A nanobody against the iron-binding protein IscA

The target is the Fe-S cluster assembly protein IscA of Amycolatopsis azurea, possibly one domain of it: MFTITESAAEAINHLTTAQDVRARGGLRMTLNDLPEDGSALSVEVTAHPAPGDDVIDAAGTQVFLARETRVRLTDKFLDVRKDIDGHFTFLVATSR

The starting binder is a nanobody of 120 residues, numbered sequentially along the chain: DVQLVESGGGLVQAGGSLGLSCAASGTLSKLYYMGWYRQAPGKQREMVATSLLGRFTTYADSAKGRFTISRDNAKNTVYLQMNSLKPEDTAVYYCNYRSVLNAPPGRDYWGQGTQVTVSS

The site combines a target helix, bearing His14, Leu15, Ala18 and Gln19, with strands bearing Val43, Val45 and His87 to Phe90, and the loop residue Asp85. The binder's CDR1 reaches Gln19, Val45, His87 and Phe88. CDR2 covers the helix, Phe88 and Asp85, which the framework also touches, and CDR3 lies mainly against Val43 and Phe90.

Every structure here is a prediction, and every binding outcome is inferred from those structures without measurement. Each step makes replacements in the parent, the best design so far, and is compared with it.

Step 1. Tyr33 to Leu in CDR1, with Arg98 to Thr and Leu101 to Ile in CDR3, is predicted to destabilize the complex greatly. In the parent, Tyr33 and Arg98 lie against the target's His87, and Tyr33 hydrogen-bonds to its Phe88 backbone. Leu cannot make that bond, Thr has little reach, and Ile reshapes a contact with target Leu15, Val43 and Phe90. The variant has no reliable pose, so these explanations are inferences. The parent stays.

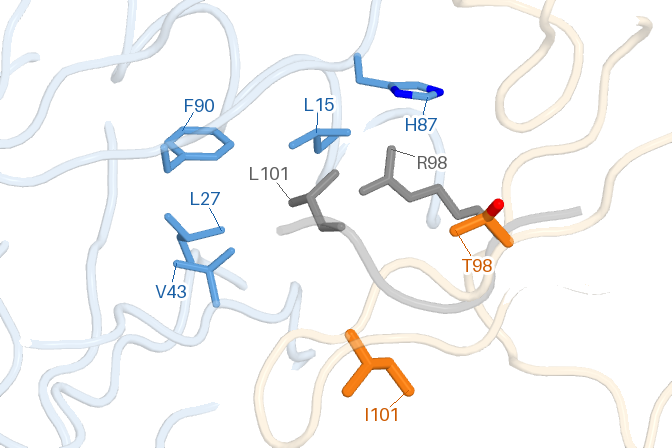
Leu101 to Ile and Arg98 to Thr, overlaid on the parent's pose near target Val43, His87 and Phe90, with old side chains gray, new ones orange and target residues blue. Throughout, dashed lines are the polar contacts of just the one model drawn; only those that persist from model to model count as bonds in the text.

Step 2. With Tyr32 to Asn in CDR1 and Leu53 to Gly and Gly54 to Lys in CDR2, predicted affinity decreases. The parent's Tyr32 touches target Val45 and bonds to its backbone, Leu53 covers the helix at Leu15, Ala18 and Gln19, and Gly54 has no lasting contact. Stripping away the Leu53 side chain plausibly costs hydrophobic burial, although the variant's placement is uncertain. The parent is kept.

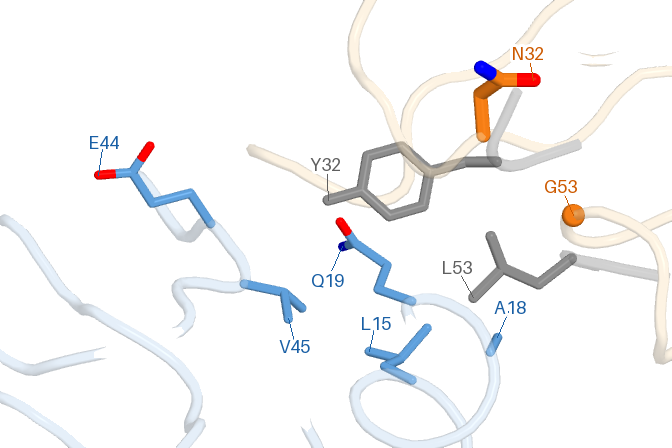
Leu53 to Gly and Tyr32 to Asn near target Leu15, Ala18, Gln19 and Val45.

Step 3. Lys30 to Ile in CDR1, Leu52 to Glu and Leu53 to Gln make the modelled interaction much weaker, and are dropped. No dependable pose emerges. Ile lacks the amine with which Lys30 can bond to the target's Val45 backbone. Glu would bring a charge to where Leu52 meets target Leu15 and Phe88, probably an expensive place to shed water.

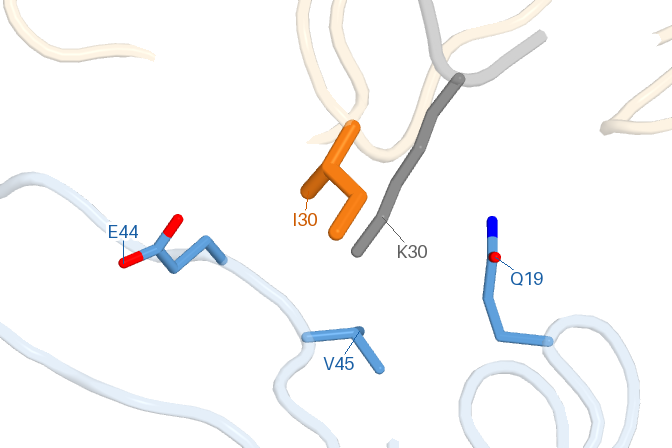
Lys30 to Ile beside target Gln19, Glu44 and Val45.

Step 4. When Tyr33 to Thr accompanies Leu53 to Thr, predicted affinity is far lower, and the parent stands. Thr has a hydroxyl, but holds it close to the main chain, probably too far from the target's Phe88 backbone to substitute for Tyr33. At position 53 it offers the helix less nonpolar surface. The binder cannot be placed with confidence.

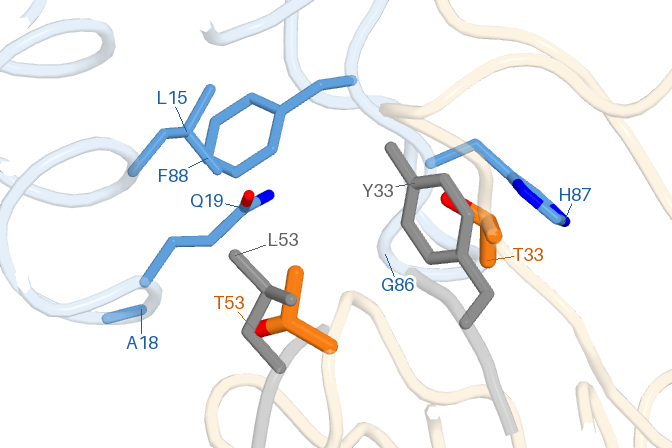
Tyr33 to Thr and Leu53 to Thr near target Leu15, Gln19, His87 and Phe88.

Step 5. Tyr33 to Ser and Leu101 to His are predicted to destabilize the complex. Ser removes the ring that rests on target His87, while His puts polar nitrogens among target Leu15, Val43 and Phe90. With no settled pose, either could be responsible, and neither is retained.

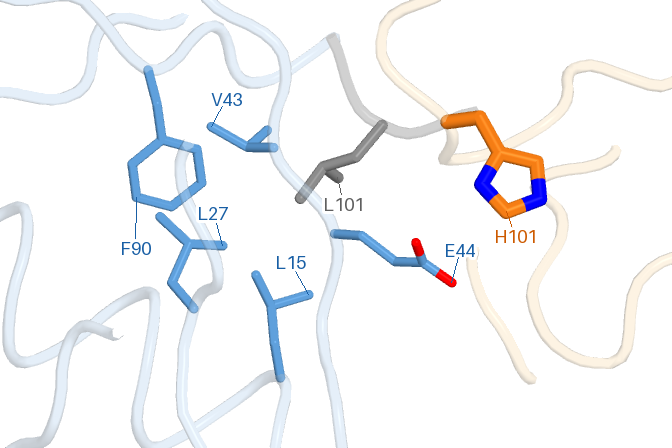
Leu101 to His, overlaid on the parent's pose near target Leu15, Val43 and Phe90.

Step 6. Predicted affinity is lower after Tyr32 to Thr, Phe56 to Tyr in CDR2, and Arg98 to Phe. The parent's Phe56 sits against target His14 and Phe88, where an added hydroxyl would need room and a partner. The other replacements remove polar side chains of long reach beside target Val45 and His87. The pose is too doubtful to separate these effects, and the parent continues.

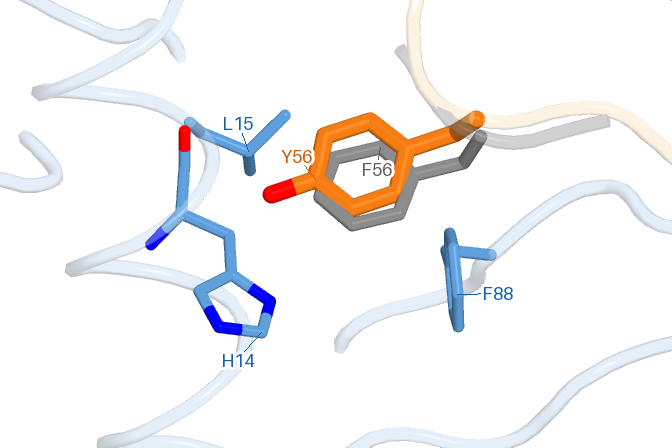
Phe56 to Tyr, overlaid on the parent's pose near target His14, Leu15 and Phe88.

Step 7. Pairing Tyr33 to Leu with Asn102 to Leu in CDR3 sharply weakens the modelled interaction. The parent's Asn102 touches target Val43, Thr89 and Phe90 and bonds to the Phe90 backbone. Both replacements thus remove groups able to satisfy a strand's main chain, which may explain the lack of a reliable pose. Both are discarded.

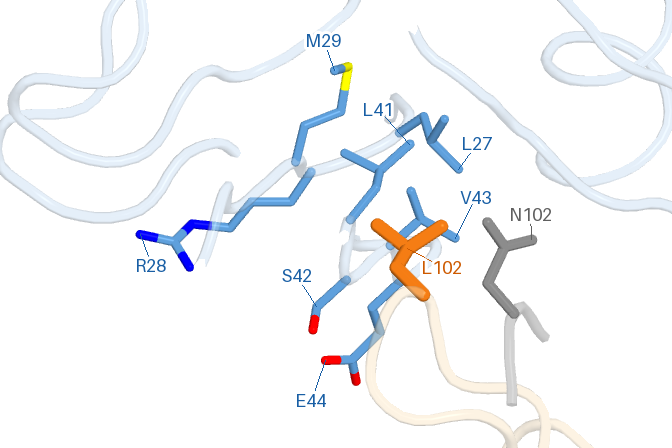
Asn102 to Leu, overlaid on the parent's pose near target Leu41, Ser42 and Val43.

Step 8. Tyr33 to Thr returns with Arg98 to Gln, and predicted affinity decreases steeply. Both original side chains lie against target His87. Shortening them together, and removing the Arg charge, probably leaves that residue poorly covered, though the model gives no firm placement. The parent is unchanged.

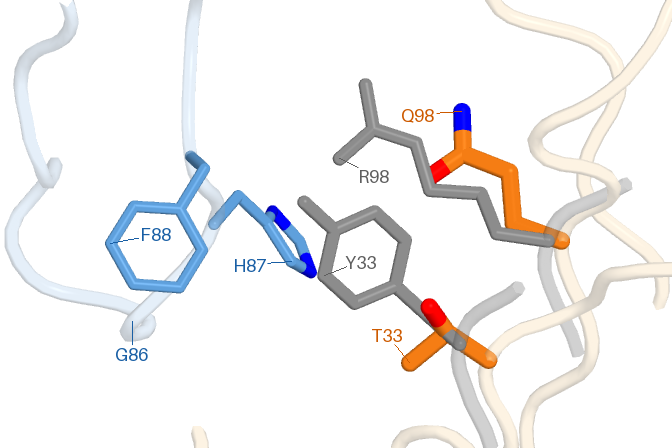
Tyr33 to Thr and Arg98 to Gln, overlaid on the parent's pose near target Gly86, His87 and Phe88.

Step 9. The combination of Tyr32 to Pro, Leu52 to Ile and Asn102 to Ile is predicted to destabilize the complex severely, and is set aside. Pro constrains CDR1, while Ile branches closer to the backbone than Leu and may fit target Leu15 and Phe88 less well. Position 102 again loses its amide. No trustworthy pose is available to distinguish these costs.

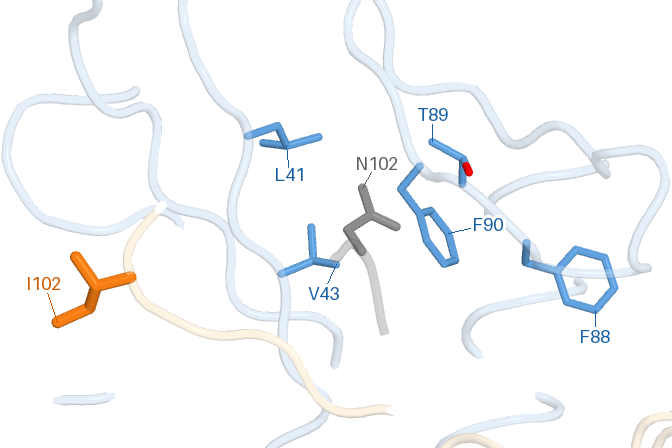
Asn102 to Ile, overlaid on the parent's pose near target Val43, Thr89 and Phe90.

Step 10. With Lys30 to Tyr and Leu53 to Tyr, the modelled interaction gets weaker. Both original residues touch target Gln19, and two rigid rings may crowd an area occupied by more adaptable chains. This is conjecture, since the variant's position is unresolved. The parent remains.

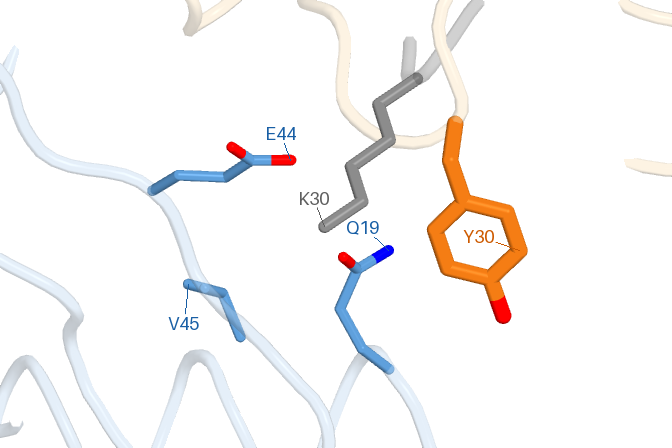
Lys30 to Tyr, overlaid on the parent's pose near target Gln19, Glu44 and Val45.

Step 11. Tyr33 to Val, Phe56 to Leu and Asn102 to Pro give a much lower predicted affinity, and none is carried forward. Val and Pro cannot reproduce the bonds to the target's Phe88 and Phe90 backbone, and Pro also lacks a main-chain NH. Without a credible pose, little can be said about Leu56 itself.

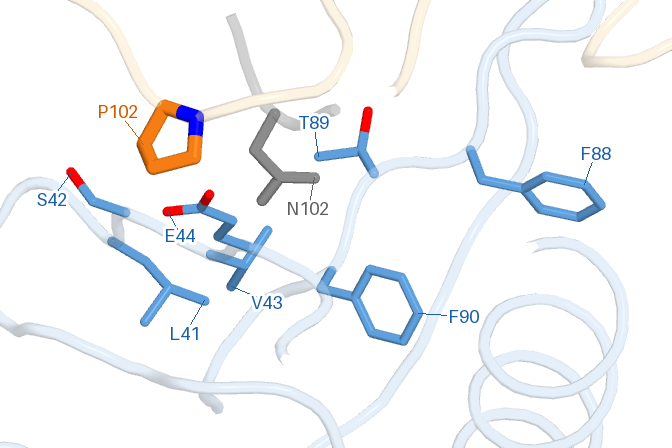
Asn102 to Pro, overlaid on the parent's pose near target Val43, Thr89 and Phe90.

Step 12. Predicted affinity decreases greatly with Tyr32 to Val, Thr50 to Asn in CDR2, and Leu52 to Pro. The parent's Thr50 bonds to the target's Asp85 backbone, and Asn would present its polar atoms at a different distance. Pro52 may distort CDR2 as well as reducing contact with target Leu15 and Phe88. The pose is indeterminate, and the parent is retained.

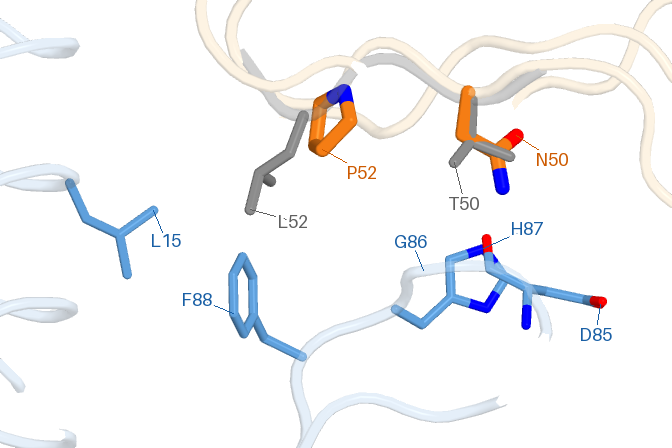
Thr50 to Asn and Leu52 to Pro, overlaid on the parent's pose near target Leu15, Asp85 and Phe88.

Step 13. Lys30 to Phe, Tyr33 to Glu and Asn102 to Met are predicted to destabilize the complex strongly, so the parent holds. All three original residues hydrogen-bond to target backbone, at Val45, Phe88 and Phe90 respectively. None of the new side chains normally donates such a bond, a possible reason why no consistent placement appears.

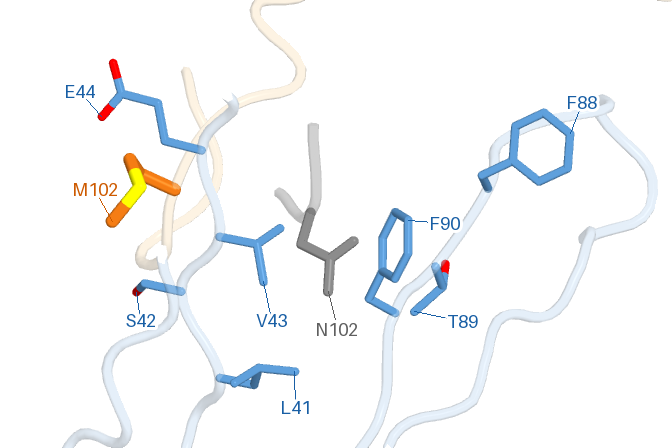
Asn102 to Met, overlaid on the parent's pose near target Val43, Thr89 and Phe90.

Step 14. For Tyr32 to Leu with Leu52 to Arg, the modelled interaction is far weaker. Leu gives up the bond to the target's Val45 backbone, and Arg brings a bulky charged group toward its nonpolar Leu15 and Phe88. The pose is again unreliable, and the pair is dropped.

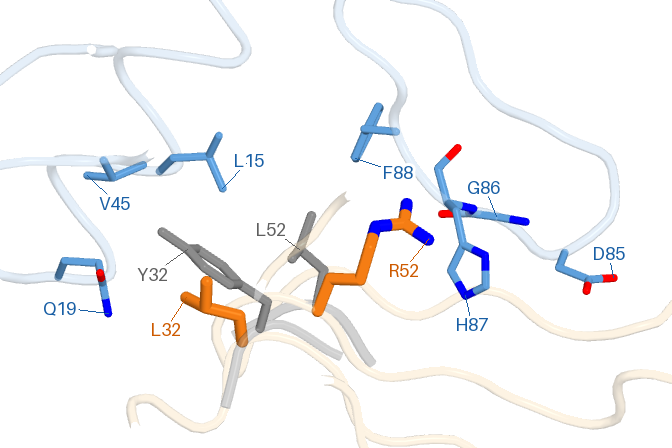
Leu52 to Arg and Tyr32 to Leu, overlaid on the parent's pose near target Leu15, Val45 and Phe88.

Step 15. With Phe56 to Ile and Thr58 to His in CDR2, and Ala103 to Thr in CDR3, predicted affinity increases greatly. The binder shifts on the target. Ile56 keeps the contact with target His14 and exchanges Phe88 for Leu15 and Ala18, suggesting a good fit along the helix. Thr58 touched target Asp85 and Gly86, whereas His58 bonds to the Asp85 backbone and rests on Gly86 and His87. Thr103 only grazes target Leu41, where Ala had no lasting contact.

Elsewhere, the binder's Lys30 meets target Glu44, Leu31 meets Val43, and Thr50 bonds to His87. Lys30 and Tyr32 lose their bonds to the Val45 backbone, and framework Tyr37 no longer leans on Asp85. The gain cannot be assigned to one replacement, and all three enter the new parent.

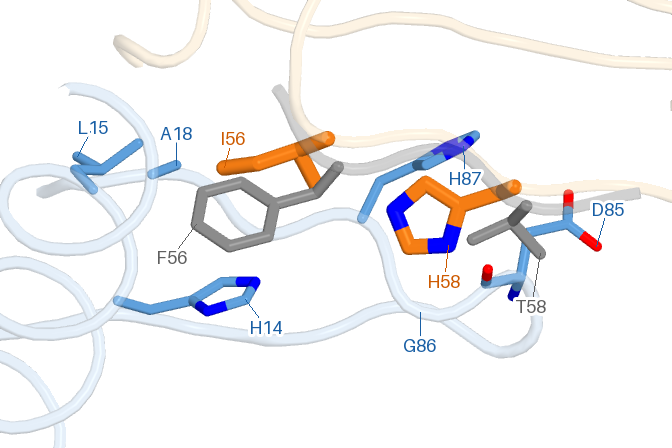
Thr58 to His and Phe56 to Ile, with the old binder overlaid on the new pose, near target His14, Leu15, Ala18, Asp85 and His87.

Step 16. Gly54 to Glu and Arg55 to Lys, both in CDR2, leave predicted affinity about the same. Position 54 makes no persistent contact in either form. The parent's Arg55 touches target Ala18, bonds to its backbone and forms a salt bridge with Asp20. Lys keeps the packing and the salt bridge but loses the bond, apparently at little cost. The parent stays.

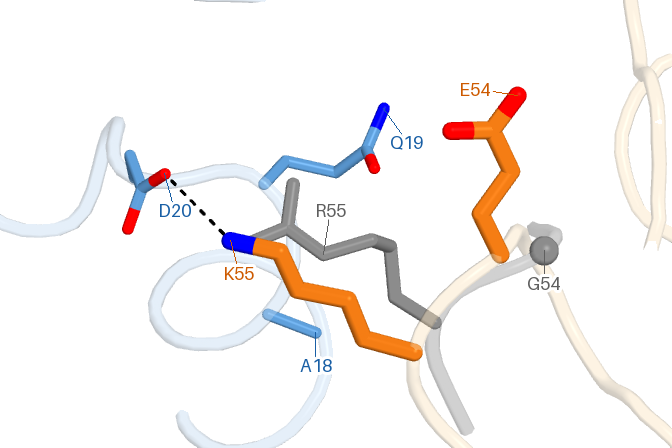
Arg55 to Lys and Gly54 to Glu near target Ala18, Gln19 and Asp20.

Step 17. Tyr32 to Asn with Arg55 to Lys produces no appreciable change in the modelled interaction. Neither Tyr32 nor Asn32 holds onto the target in this pose, which probably explains the tolerance. This time Lys55 keeps the Ala18 bond and loses the Asp20 salt bridge, while binder Leu31 gains a contact with target Val45. Neither polar link at position 55 seems indispensable. The parent is kept.

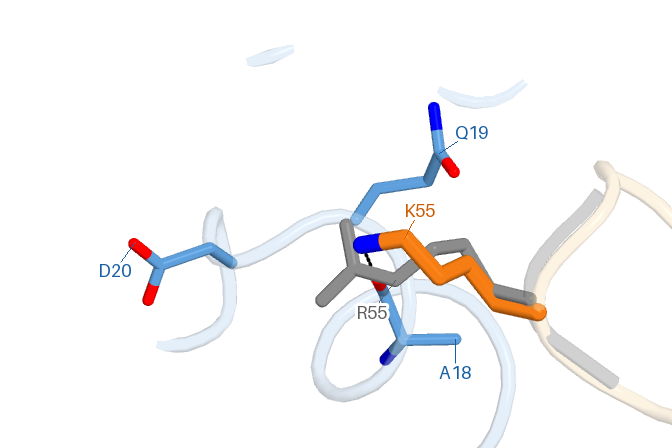
Arg55 to Lys beside target Ala18, Gln19 and Asp20.

Step 18. After Leu31 to Val in CDR1, Arg98 to Gln and Leu101 to Arg, predicted affinity is far lower. The parent's Arg98 now forms a salt bridge with target Asp83, which Gln cannot, and also bonds to His87. Arg101 would carry charge into the largely nonpolar patch of target Leu41, Ser42, Val43 and Phe90, and Val31 may fall short of Val43. No firm pose confirms these readings, and the variant is discarded.

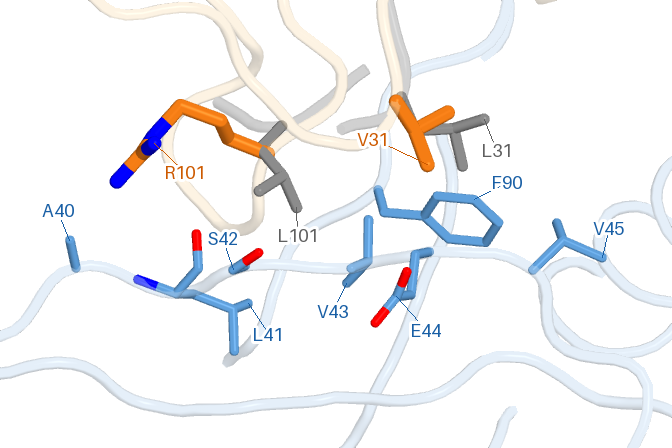
Leu101 to Arg and Leu31 to Val, overlaid on the parent's pose near target Leu41, Val43 and Phe90.

Step 19. Val100 to Ala and Leu101 to Phe, both in CDR3, are predicted to stabilize the complex. Ala100 gives up packing against target Phe90 but keeps the main-chain hydrogen bond to it. Phe101 retains all of Leu's contacts and adds target Met29 and Val92, suggesting that the ring fills the patch more completely, perhaps helped by its smaller neighbor. Binder Leu31 also gains target Leu15 and Phe90, and Asn102 bonds to the Val92 backbone. The pair is carried forward, its separate contributions unknown.

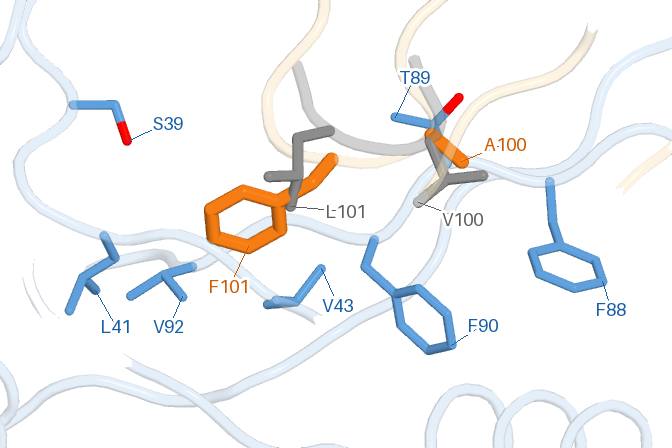
Leu101 to Phe and Val100 to Ala near target Leu41, Val43, Phe90 and Val92.

The best design combines Phe56 to Ile, Thr58 to His, Val100 to Ala, Leu101 to Phe and Ala103 to Thr. Its interface is modelled with confidence, and its predicted affinity is far higher than at the start: DVQLVESGGGLVQAGGSLGLSCAASGTLSKLYYMGWYRQAPGKQREMVATSLLGRITHYADSAKGRFTISRDNAKNTVYLQMNSLKPEDTAVYYCNYRSAFNTPPGRDYWGQGTQVTVSS

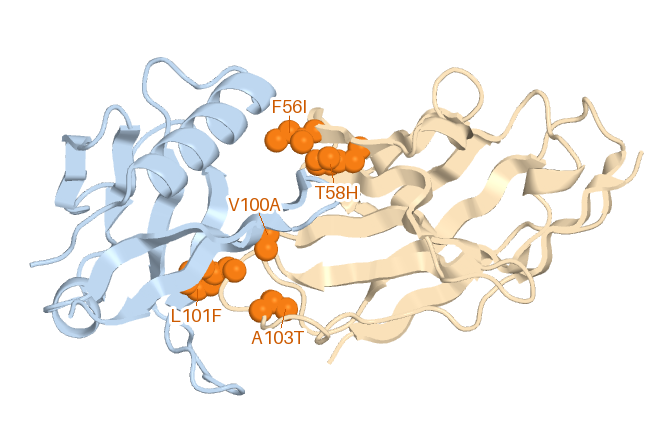
The final complex, with the target pale blue, the binder pale orange and the side chains that differ from the start as orange spheres.

The predictions favor a binder that covers this target's nonpolar surface with well-fitted hydrophobic side chains. Binder Phe101 occupies the patch around target Met29, Leu41, Val43, Phe90 and Val92. Leu31 and Leu52 close around target Leu15, Ile56 follows the helix, and Leu53 lies against Gln19 and Val45.

They also favor hydrogen bonds to the target's strand backbone, made by binder Tyr33 at Phe88, by the main chain of Ala100 and Asn102 at Phe90, and by Asn102 at Val92. Binder Thr50, His58 and Tyr33 surround target His87, while positive side chains at 30 and 98 pair with target Glu44 and Asp83. In the shifted pose, position 32 tolerates Asn, 54 Glu and 55 Lys.

The changes to avoid appear to be charge at 52 or 101, small or polar residues at 53, and loss of Tyr33, Arg98 or Asn102. Each was tried only alongside other replacements, so these cautions are inferences about predicted binding.